Side-chain substitutions in a minibinder against a Cyclobacterium Por secretion system C-terminal sorting domain-containing protein

The starting design is a 64-residue minibinder that lays two helices across the strands and loops of its target, a Por secretion system C-terminal sorting domain-containing protein from Cyclobacterium. Nothing here is measured: all structures and effects on binding are computed predictions.

Target, possibly one domain of the protein: MKTLLTLLLSSTLSFASLASPTVEMLKENTRIETKGQLVQVHFTSAMEDVVLRLTDRYGKTLFKANYTTREPVVIPINLSQIQEGNYVLHVIGENGSNQYELENRKEASLPLMAYGKKIGPNTLSLLVVGLEKPGTRVTFFDASNKLLMQETIDEPKGFRKNYVFDKFPVEELTLKVTDSQGREKYIRFQD

Starting binder: MSEKQIEEIQNLLKKILKKLEENKGKPFTVNIAGKSKVFDKKNLKKSLEELLKILFDLIEKEEE

Structure prediction before any mutation:
């Protein structure tokens, strides 16, 4: 009887890592993702009495919250309202804690960039990158600065588009790319 | 050129901006397709645009 109970306890000790959540189990069920100044804390399993504590580089607590969840969850932490710099996120469970270094820094903004390439006598390819919002306007002018056409592009980050003109030579075109924030780029094919 | 390739171009350009910031504005060199491009704070926009041209031409060549 006692020998069988000892063997069951040994099998229970294999399950004890499940019944006594360790720092390593908490770490394996926690994933930190950052998109600019937004931090997303992914808990991939049920979490009981977990504390999220954000501190500055001097150890001052800026945010503290307790969570108990029965399902996987994503907890957002928005750092845009605090000073840029280095921070520590503490994920604190019953049996210890894990620490994650965070850099609170605004994501670098690309300038508006546009490159046009002649790919045929009446055909051009336009590449635009560095957009932050949809609503980019592409405006075409002739050699006399007369408006030929205008198009609005709803792509939010960038696009590549071919333009075909009936008998109008690409070398006579001027393009203006204006993003929804008012940044402008002119493209000419007469160099 | 696919939407995925455009996103890859943008991510590369953003990595260059991050590297320049980490390097405190000191110049560094990027080698792409046998071409060296020097990135510094003074000529950043122009150097990014030249790199964009190189990347566009490379991707269009592969799509032949």
């Amino acid at each position: 009887m006692k020998t069988l109970l000892t063997l069951l306890l040994s099998s229970t000790l294999s399950f004890a890592s499940l019944a006594s959540p360790t720092v390593e189990m908490l770490k394996e069920n926690t994933r930190i993702e950052t998109k600019g100044q937004l931090v997303q804390v992914h808990f991939t399993s049920a979490m009981e009495d977990v504390v999220l504590r954000l501190t500055d580089r001097y150890g001052k607590t800026l945010f503290k919250a307790n969570y108990t969840t029965r399902e996987p969850v994503v907890i957002p932490i928005n750092l845009s309202q605090i000073q840029e710099g280095n921070y520590v996120l503490h994920v604190i469970g019953e049996n210890g804690s894990n620490q994650y270094e965070l850099e609170n820094r605004k994501e670098a903004s690309l300038p508006l960039m546009a490159y046009g390439k002649k790919i045929g006598p009446n055909t051009l390819s336009l590449l635009v990158v560095g957009l932050e919002k949809p609503g980019t306007r592409v405006t075409f002018f002739d050699a006399s600065n007369k408006l030929l056409m205008q198009e609005t592009i709803d792509e939010p980050k960038g696009f590549r588009k071919n333009y075909v003109f009936d008998k109008f030579p690409v070398e006579e075109l001027t393009l203006k790319v204006t993003d929804s924030q008012g940044r402008e780029k002119y493209i000419r094919f007469q160099d | 050129m696919s939407e995925k390739q455009i996103e890859e171009i943008q991510n590369l350009l953003k990595k260059i901006l991050k590297k320049l910031e980490e390097n405190k504005g000191k110049p560094f060199t990027v080698n792409i397709a046998g071409k060296s491009k020097v990135f510094d704070k003074k000529n950043l926009k122009k150097s990014l645009e030249e790199l964009l041209k190189i990347l566009f031409d490379l991707i269009e060549k592969e799509e032949e």

The binder's first helix runs along the target loops around Leu110 and Lys157. Its second covers the target's strand residues Met113, Tyr115, Leu127 and Val129, with salt bridges around them. Each variant is built on the best design so far, called the template.

1. Given glutamine 10 to asparagine, the variant is expected to roughly equal the template in binding. The shorter amide leaves target Val129 but keeps its hydrogen bond to the backbone of target Gly130 and adds one to that of Lys157. The trade appears even, and the template stays.

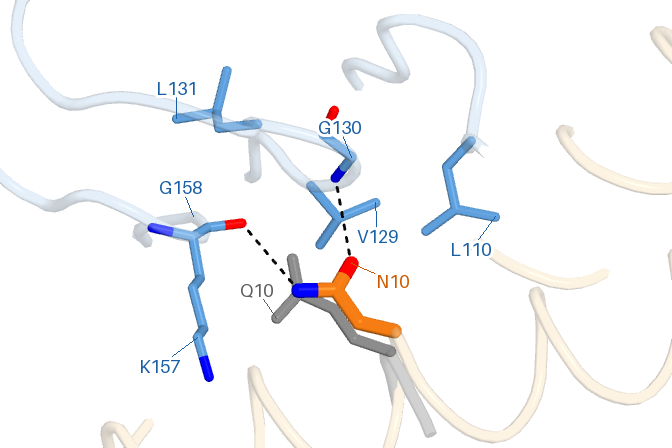
Glutamine 10 (gray) to asparagine (orange), with target residues including Leu110, Val129, Gly130 and Lys157 in blue. Each close-up shows one of several predicted models, with close polar atoms joined by dashes; the description keeps to bonds found in a majority of the models.

2. Owing to lysine 45 to tryptophan, the complex is predicted to weaken. Either side chain meets target Pro111, but binder Leu48 loses that proline and binder Glu49 loses target Met113. The bulky ring may disturb how the second helix sits, and it is not kept.

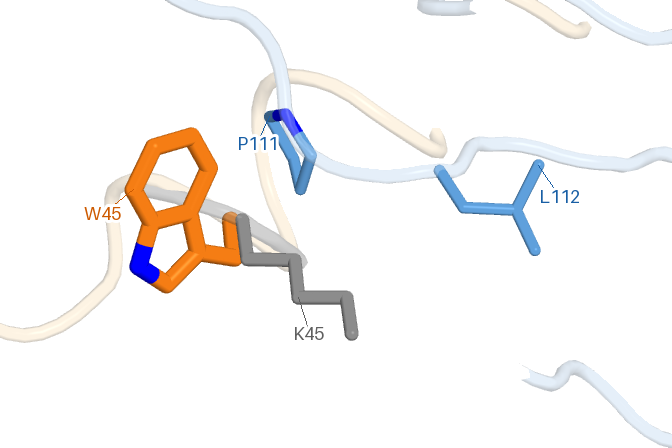
Lysine 45 to tryptophan, beside target Pro111 and Leu112.

3. With glutamine 10 to valine, the modelled grip is about as tight as before. Valine retains only target Val129 and cannot make the side-chain hydrogen bond to target Gly130, so that bond seems dispensable here. The template is unchanged.

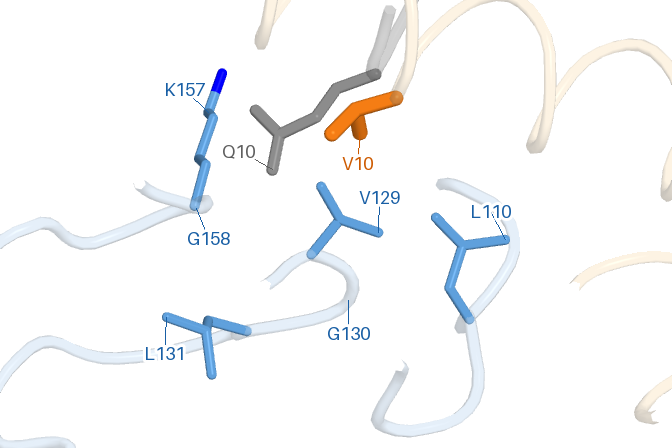
Glutamine 10 to valine, among target Leu110, Val129, Gly130 and Lys157.

4. Given lysine 14 to tryptophan, leucine 17 to phenylalanine and glutamate 21 to tyrosine, binding is expected to fall far short of the template's. Binder Trp14 reaches target Ser109 but forfeits the salt bridge to target Glu107. Binder Phe17 loses target Leu110, and the new tyrosine finds no lasting partner. This loop may accommodate aromatic rings poorly, though no single substitution can be blamed.

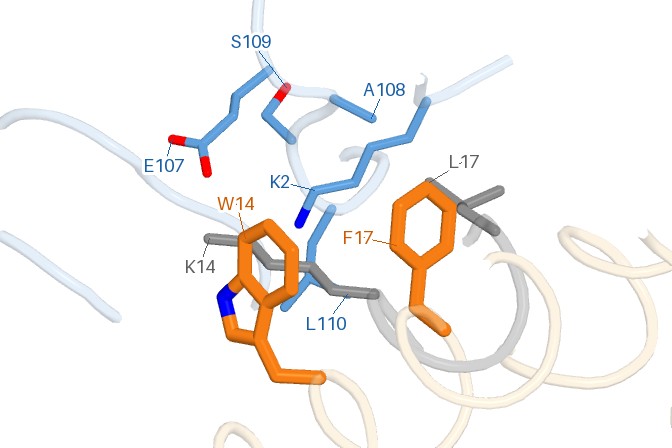
Lysine 14 to tryptophan and leucine 17 to phenylalanine, along target Glu107 through Leu110.

5. Owing to glutamate 3 to histidine and isoleucine 6 to glutamate, the modelled complex weakens sharply. Histidine removes a like-charge pairing with target Glu155. Binder Glu6 stays against target Gly158 and Phe159 and even hydrogen-bonds to the backbone of target Arg160. The cost of partly burying a charge plausibly outweighs both gains, although the two substitutions are not separated.

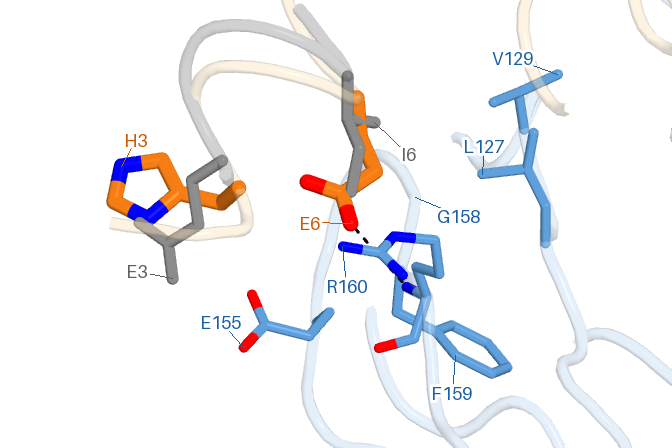
Glutamate 3 to histidine and isoleucine 6 to glutamate, near target Glu155, Gly158, Phe159 and Arg160.

6. The aspartate 57 to glutamate variant's predicted grip is essentially unchanged. The longer acid exchanges a salt bridge with target Lys117 for a hydrogen bond to target Tyr115, apparently of similar worth. Aspartate stays.

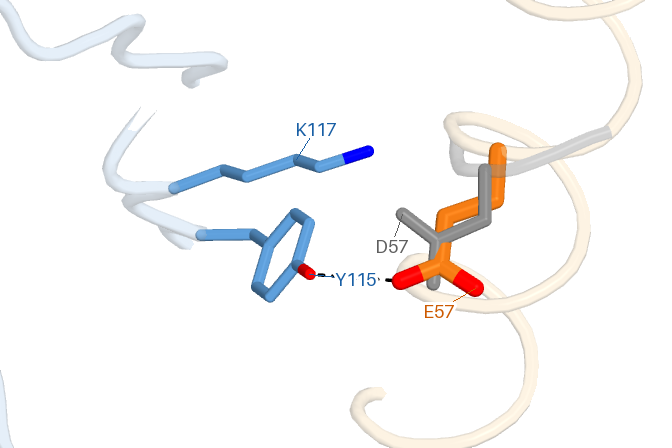
Aspartate 57 to glutamate, with target Tyr115 and Lys117.

7. Given glutamate 3 to asparagine, the variant is expected to bind about as well as the template. The neutral amide only grazes target Glu155, so the repulsion it removes probably costs little this near the chain's end. The starting design remains the template.

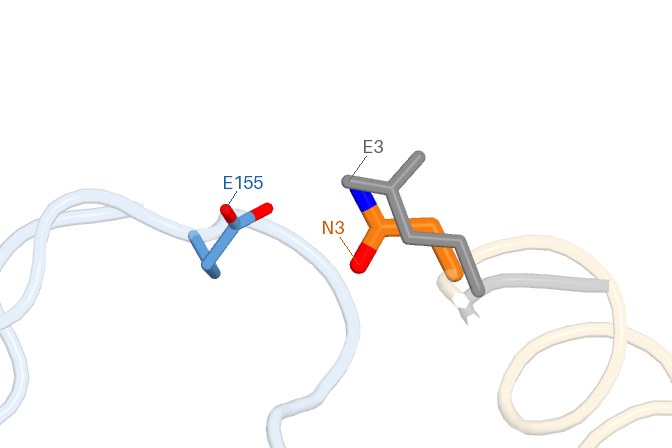
Glutamate 3 to asparagine, opposite target Glu155.

8. Owing to phenylalanine 56 to tyrosine, the complex is predicted to strengthen. The ring keeps its place among target Tyr115, Lys117, Leu127 and Arg160, while the added hydroxyl hydrogen-bonds to target Ser125. Gaining a polar partner without giving up aromatic packing is the likely benefit. This variant becomes the template.

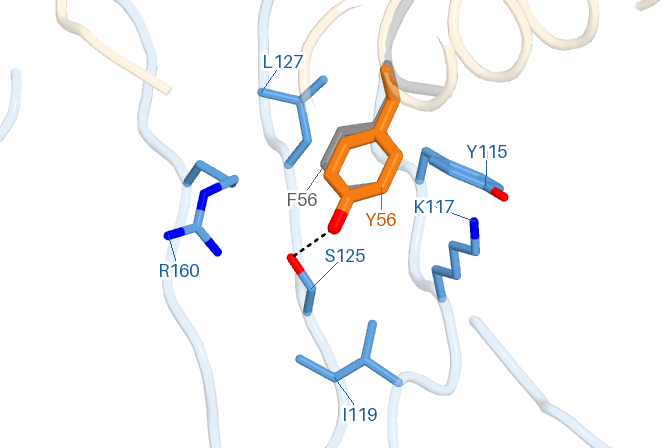
Phenylalanine 56 to tyrosine, among target Tyr115, Lys117, Ser125, Leu127 and Arg160.

9. With glutamine 10 to asparagine and glutamate 49 to methionine, the computed grip is tighter than before. Binder Asn10 again bonds to the target backbone at Gly130 and Lys157. Binder Met49 replaces a salt bridge to target Lys185 with nonpolar contact against target Met113 and Tyr115. Asparagine alone is neutral in variant 1, which hints at methionine, but the two may cooperate. Both are carried forward.

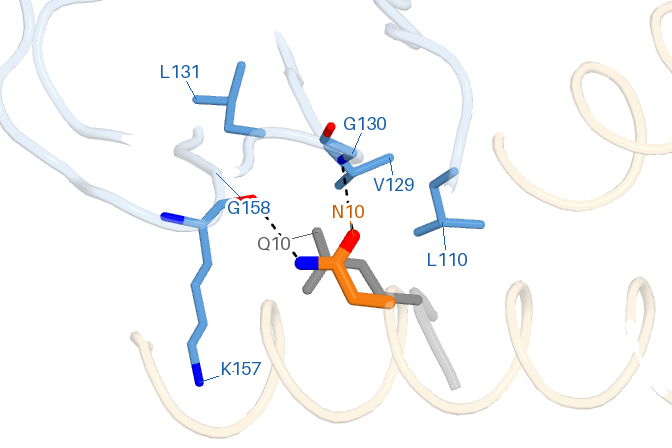
Glutamine 10 to asparagine, near target Leu110, Val129, Gly130 and Lys157.

10. Given leucine 17 to valine, methionine 49 to valine and lysine 53 to isoleucine, binding is expected to roughly match the template's. Binder Val17 loses target Leu110, and binder Val49 loses target Tyr115, which the new isoleucine still touches. Fresh contacts from binder Lys45 and Leu48 to target Pro111 may compensate. The template stays.

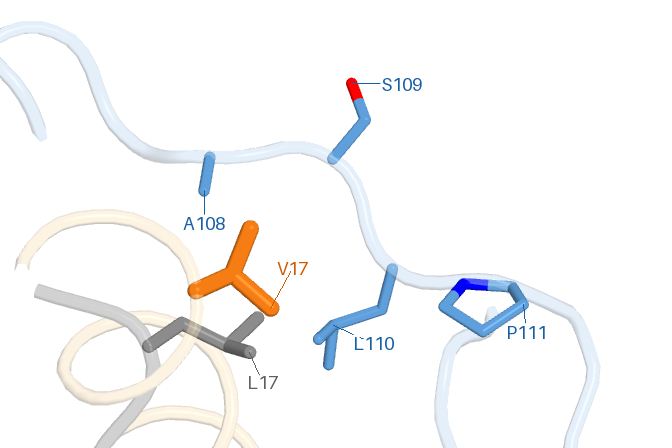
Leucine 17 to valine, beside target Ala108 through Pro111.

11. Owing to lysine 18 to asparagine, leucine 52 to phenylalanine and lysine 53 to methionine, the predicted complex weakens greatly. Binder Asn18 loses a salt bridge to target Glu103, while binder Met53 keeps target Tyr115. Binder Phe52 adds target Ala114, but binder Leu48 and Met49 both lose target Met113. Crowding at the centre is a possible cause, though it is not isolated, and all three are dropped.

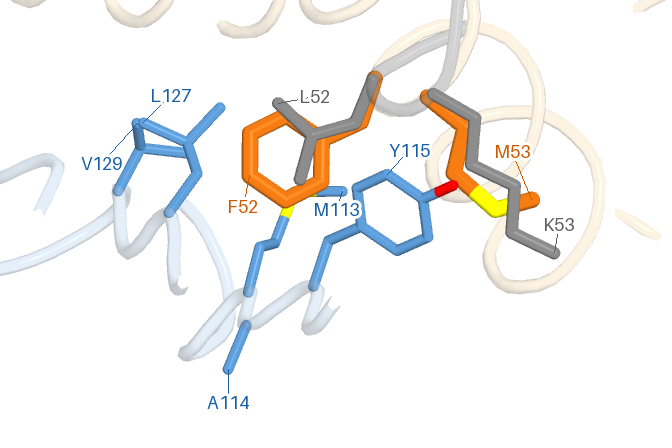
Leucine 52 to phenylalanine and lysine 53 to methionine, over target Met113, Ala114, Tyr115, Leu127 and Val129.

12. The isoleucine 6 to valine variant's modelled grip is looser than before. One carbon smaller, the side chain touches target Lys157 and Gly158 but no longer Phe159, and binder Leu13 and Leu17 also shed loop contacts. Isoleucine stays, its extra reach probably helping to seat the first helix.

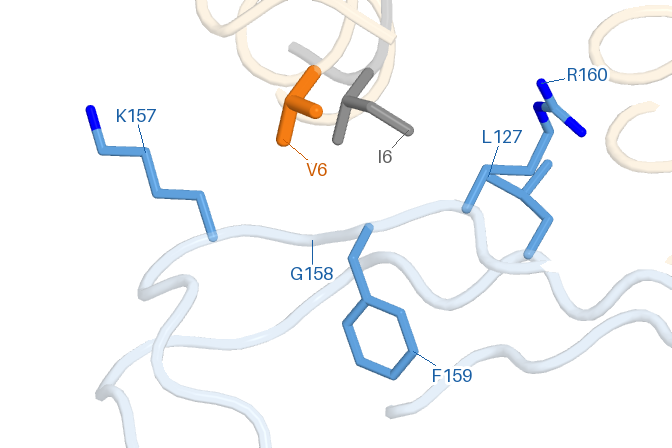
Isoleucine 6 to valine, against target Lys157, Gly158 and Phe159.

13. Given methionine 49 to aspartate and tyrosine 56 to phenylalanine, the variant is expected to fall short of the template. Aspartate restores the salt bridge to target Lys185 but abandons target Met113 and Tyr115. Phenylalanine loses the hydrogen bond to target Ser125. Variant 8 suggests that the hydroxyl matters, while the aspartate's share is unknown. Neither is kept.

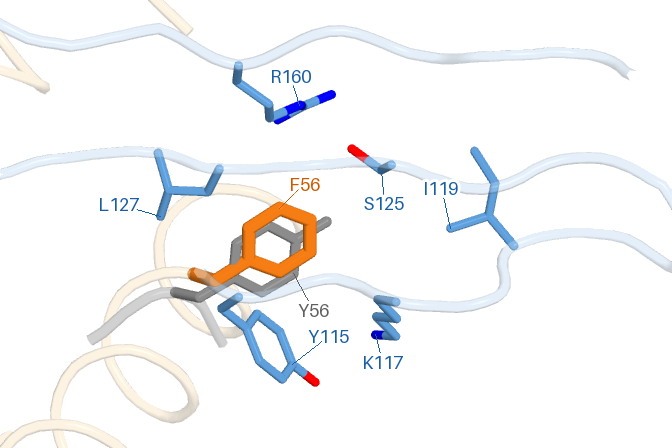
Tyrosine 56 to phenylalanine, with target Tyr115, Lys117, Ser125, Leu127 and Arg160.

14. Owing to leucine 13 to isoleucine, leucine 20 to threonine and lysine 45 to methionine, the computed complex strengthens. Binder Ile13 keeps target Leu110 and shifts from target Met113 to Pro111. Binder Met45 also settles against that proline, where the template's lysine makes no consistent contact. Better cover of the proline may explain the gain, but contacts say nothing about binder position 20, which engages the target in neither form. All three enter the template.

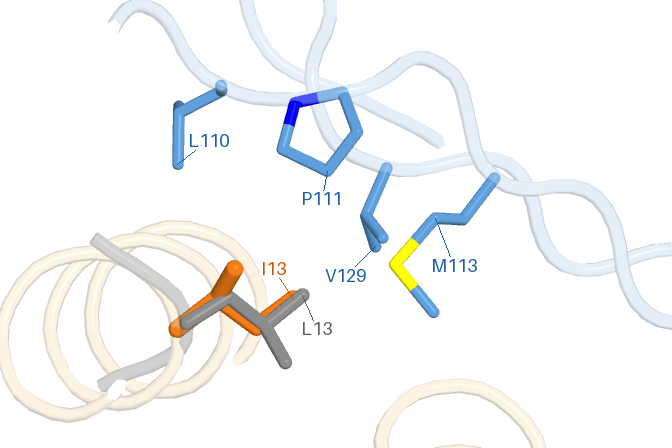
Leucine 13 to isoleucine, among target Leu110, Pro111, Met113 and Val129.

15. With tyrosine 56 to arginine and aspartate 57 to asparagine, the predicted grip loosens. Binder Arg56 still hydrogen-bonds to target Ser125 but brings a positive charge close to target Arg160. Binder Asn57 reduces the salt bridge with target Lys117 to a hydrogen bond. Together they make the binder more positive opposite a basic patch, a likely penalty, and the template stays.

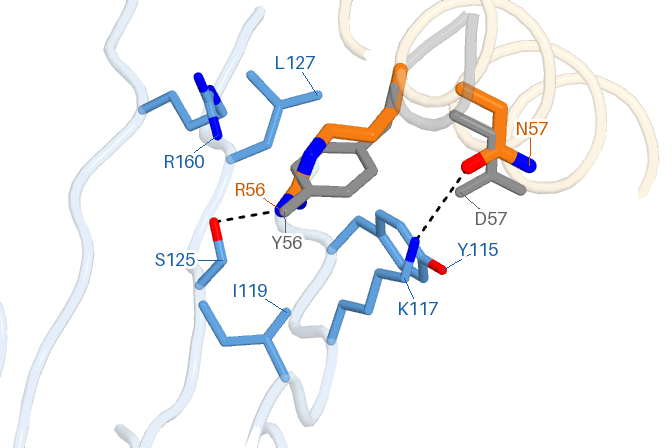
Tyrosine 56 to arginine and aspartate 57 to asparagine, facing target Tyr115, Lys117, Ser125 and Arg160.

The best design is variant 14, predicted to bind far better than the start. It carries the new binder residues Asn10, Ile13, Thr20, Met45, Met49 and Tyr56.

Final binder: MSEKQIEEINNLIKKILKKTEENKGKPFTVNIAGKSKVFDKKNLMKSLMELLKILYDLIEKEEE

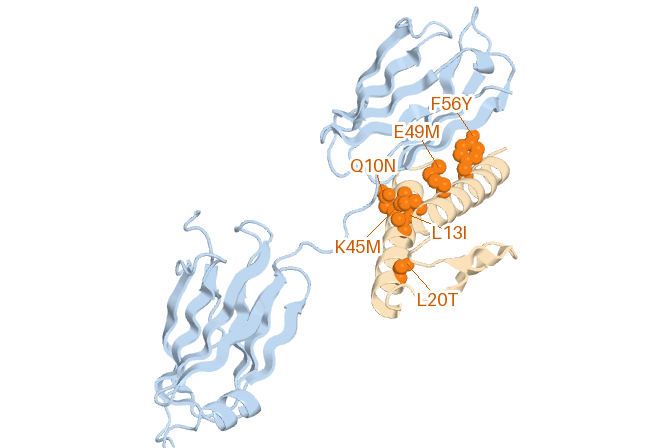
The final complex, with the target pale blue, the binder pale orange and side chains that differ from the start as orange spheres.

Against this target, the predictions favor a nonpolar centre built from medium-sized side chains. Binder Leu48, Met49 and Leu52 together cover target Met113, Tyr115, Leu127 and Val129. Binder Ile13 and Met45 meet target Pro111, though their benefit is seen only as part of a group. The clearest individual preferences are tyrosine at binder position 56, whose hydroxyl reaches target Ser125, and isoleucine at position 6, against target Phe159.

At the rim, the best design pairs binder Asp57 and Glu60 with target Lys117 and Arg160, and binder Asn10 with the target's loop backbone, although binder positions 3, 10 and 57 tolerate some change. The predictions disfavor tryptophan at binder position 45 and valine at 6. Less certainly, since these come from combined substitutions, they also argue against an acid at 6 or 49, phenylalanine at 52, arginine at 56, and a run of aromatic rings at 14, 17 and 21.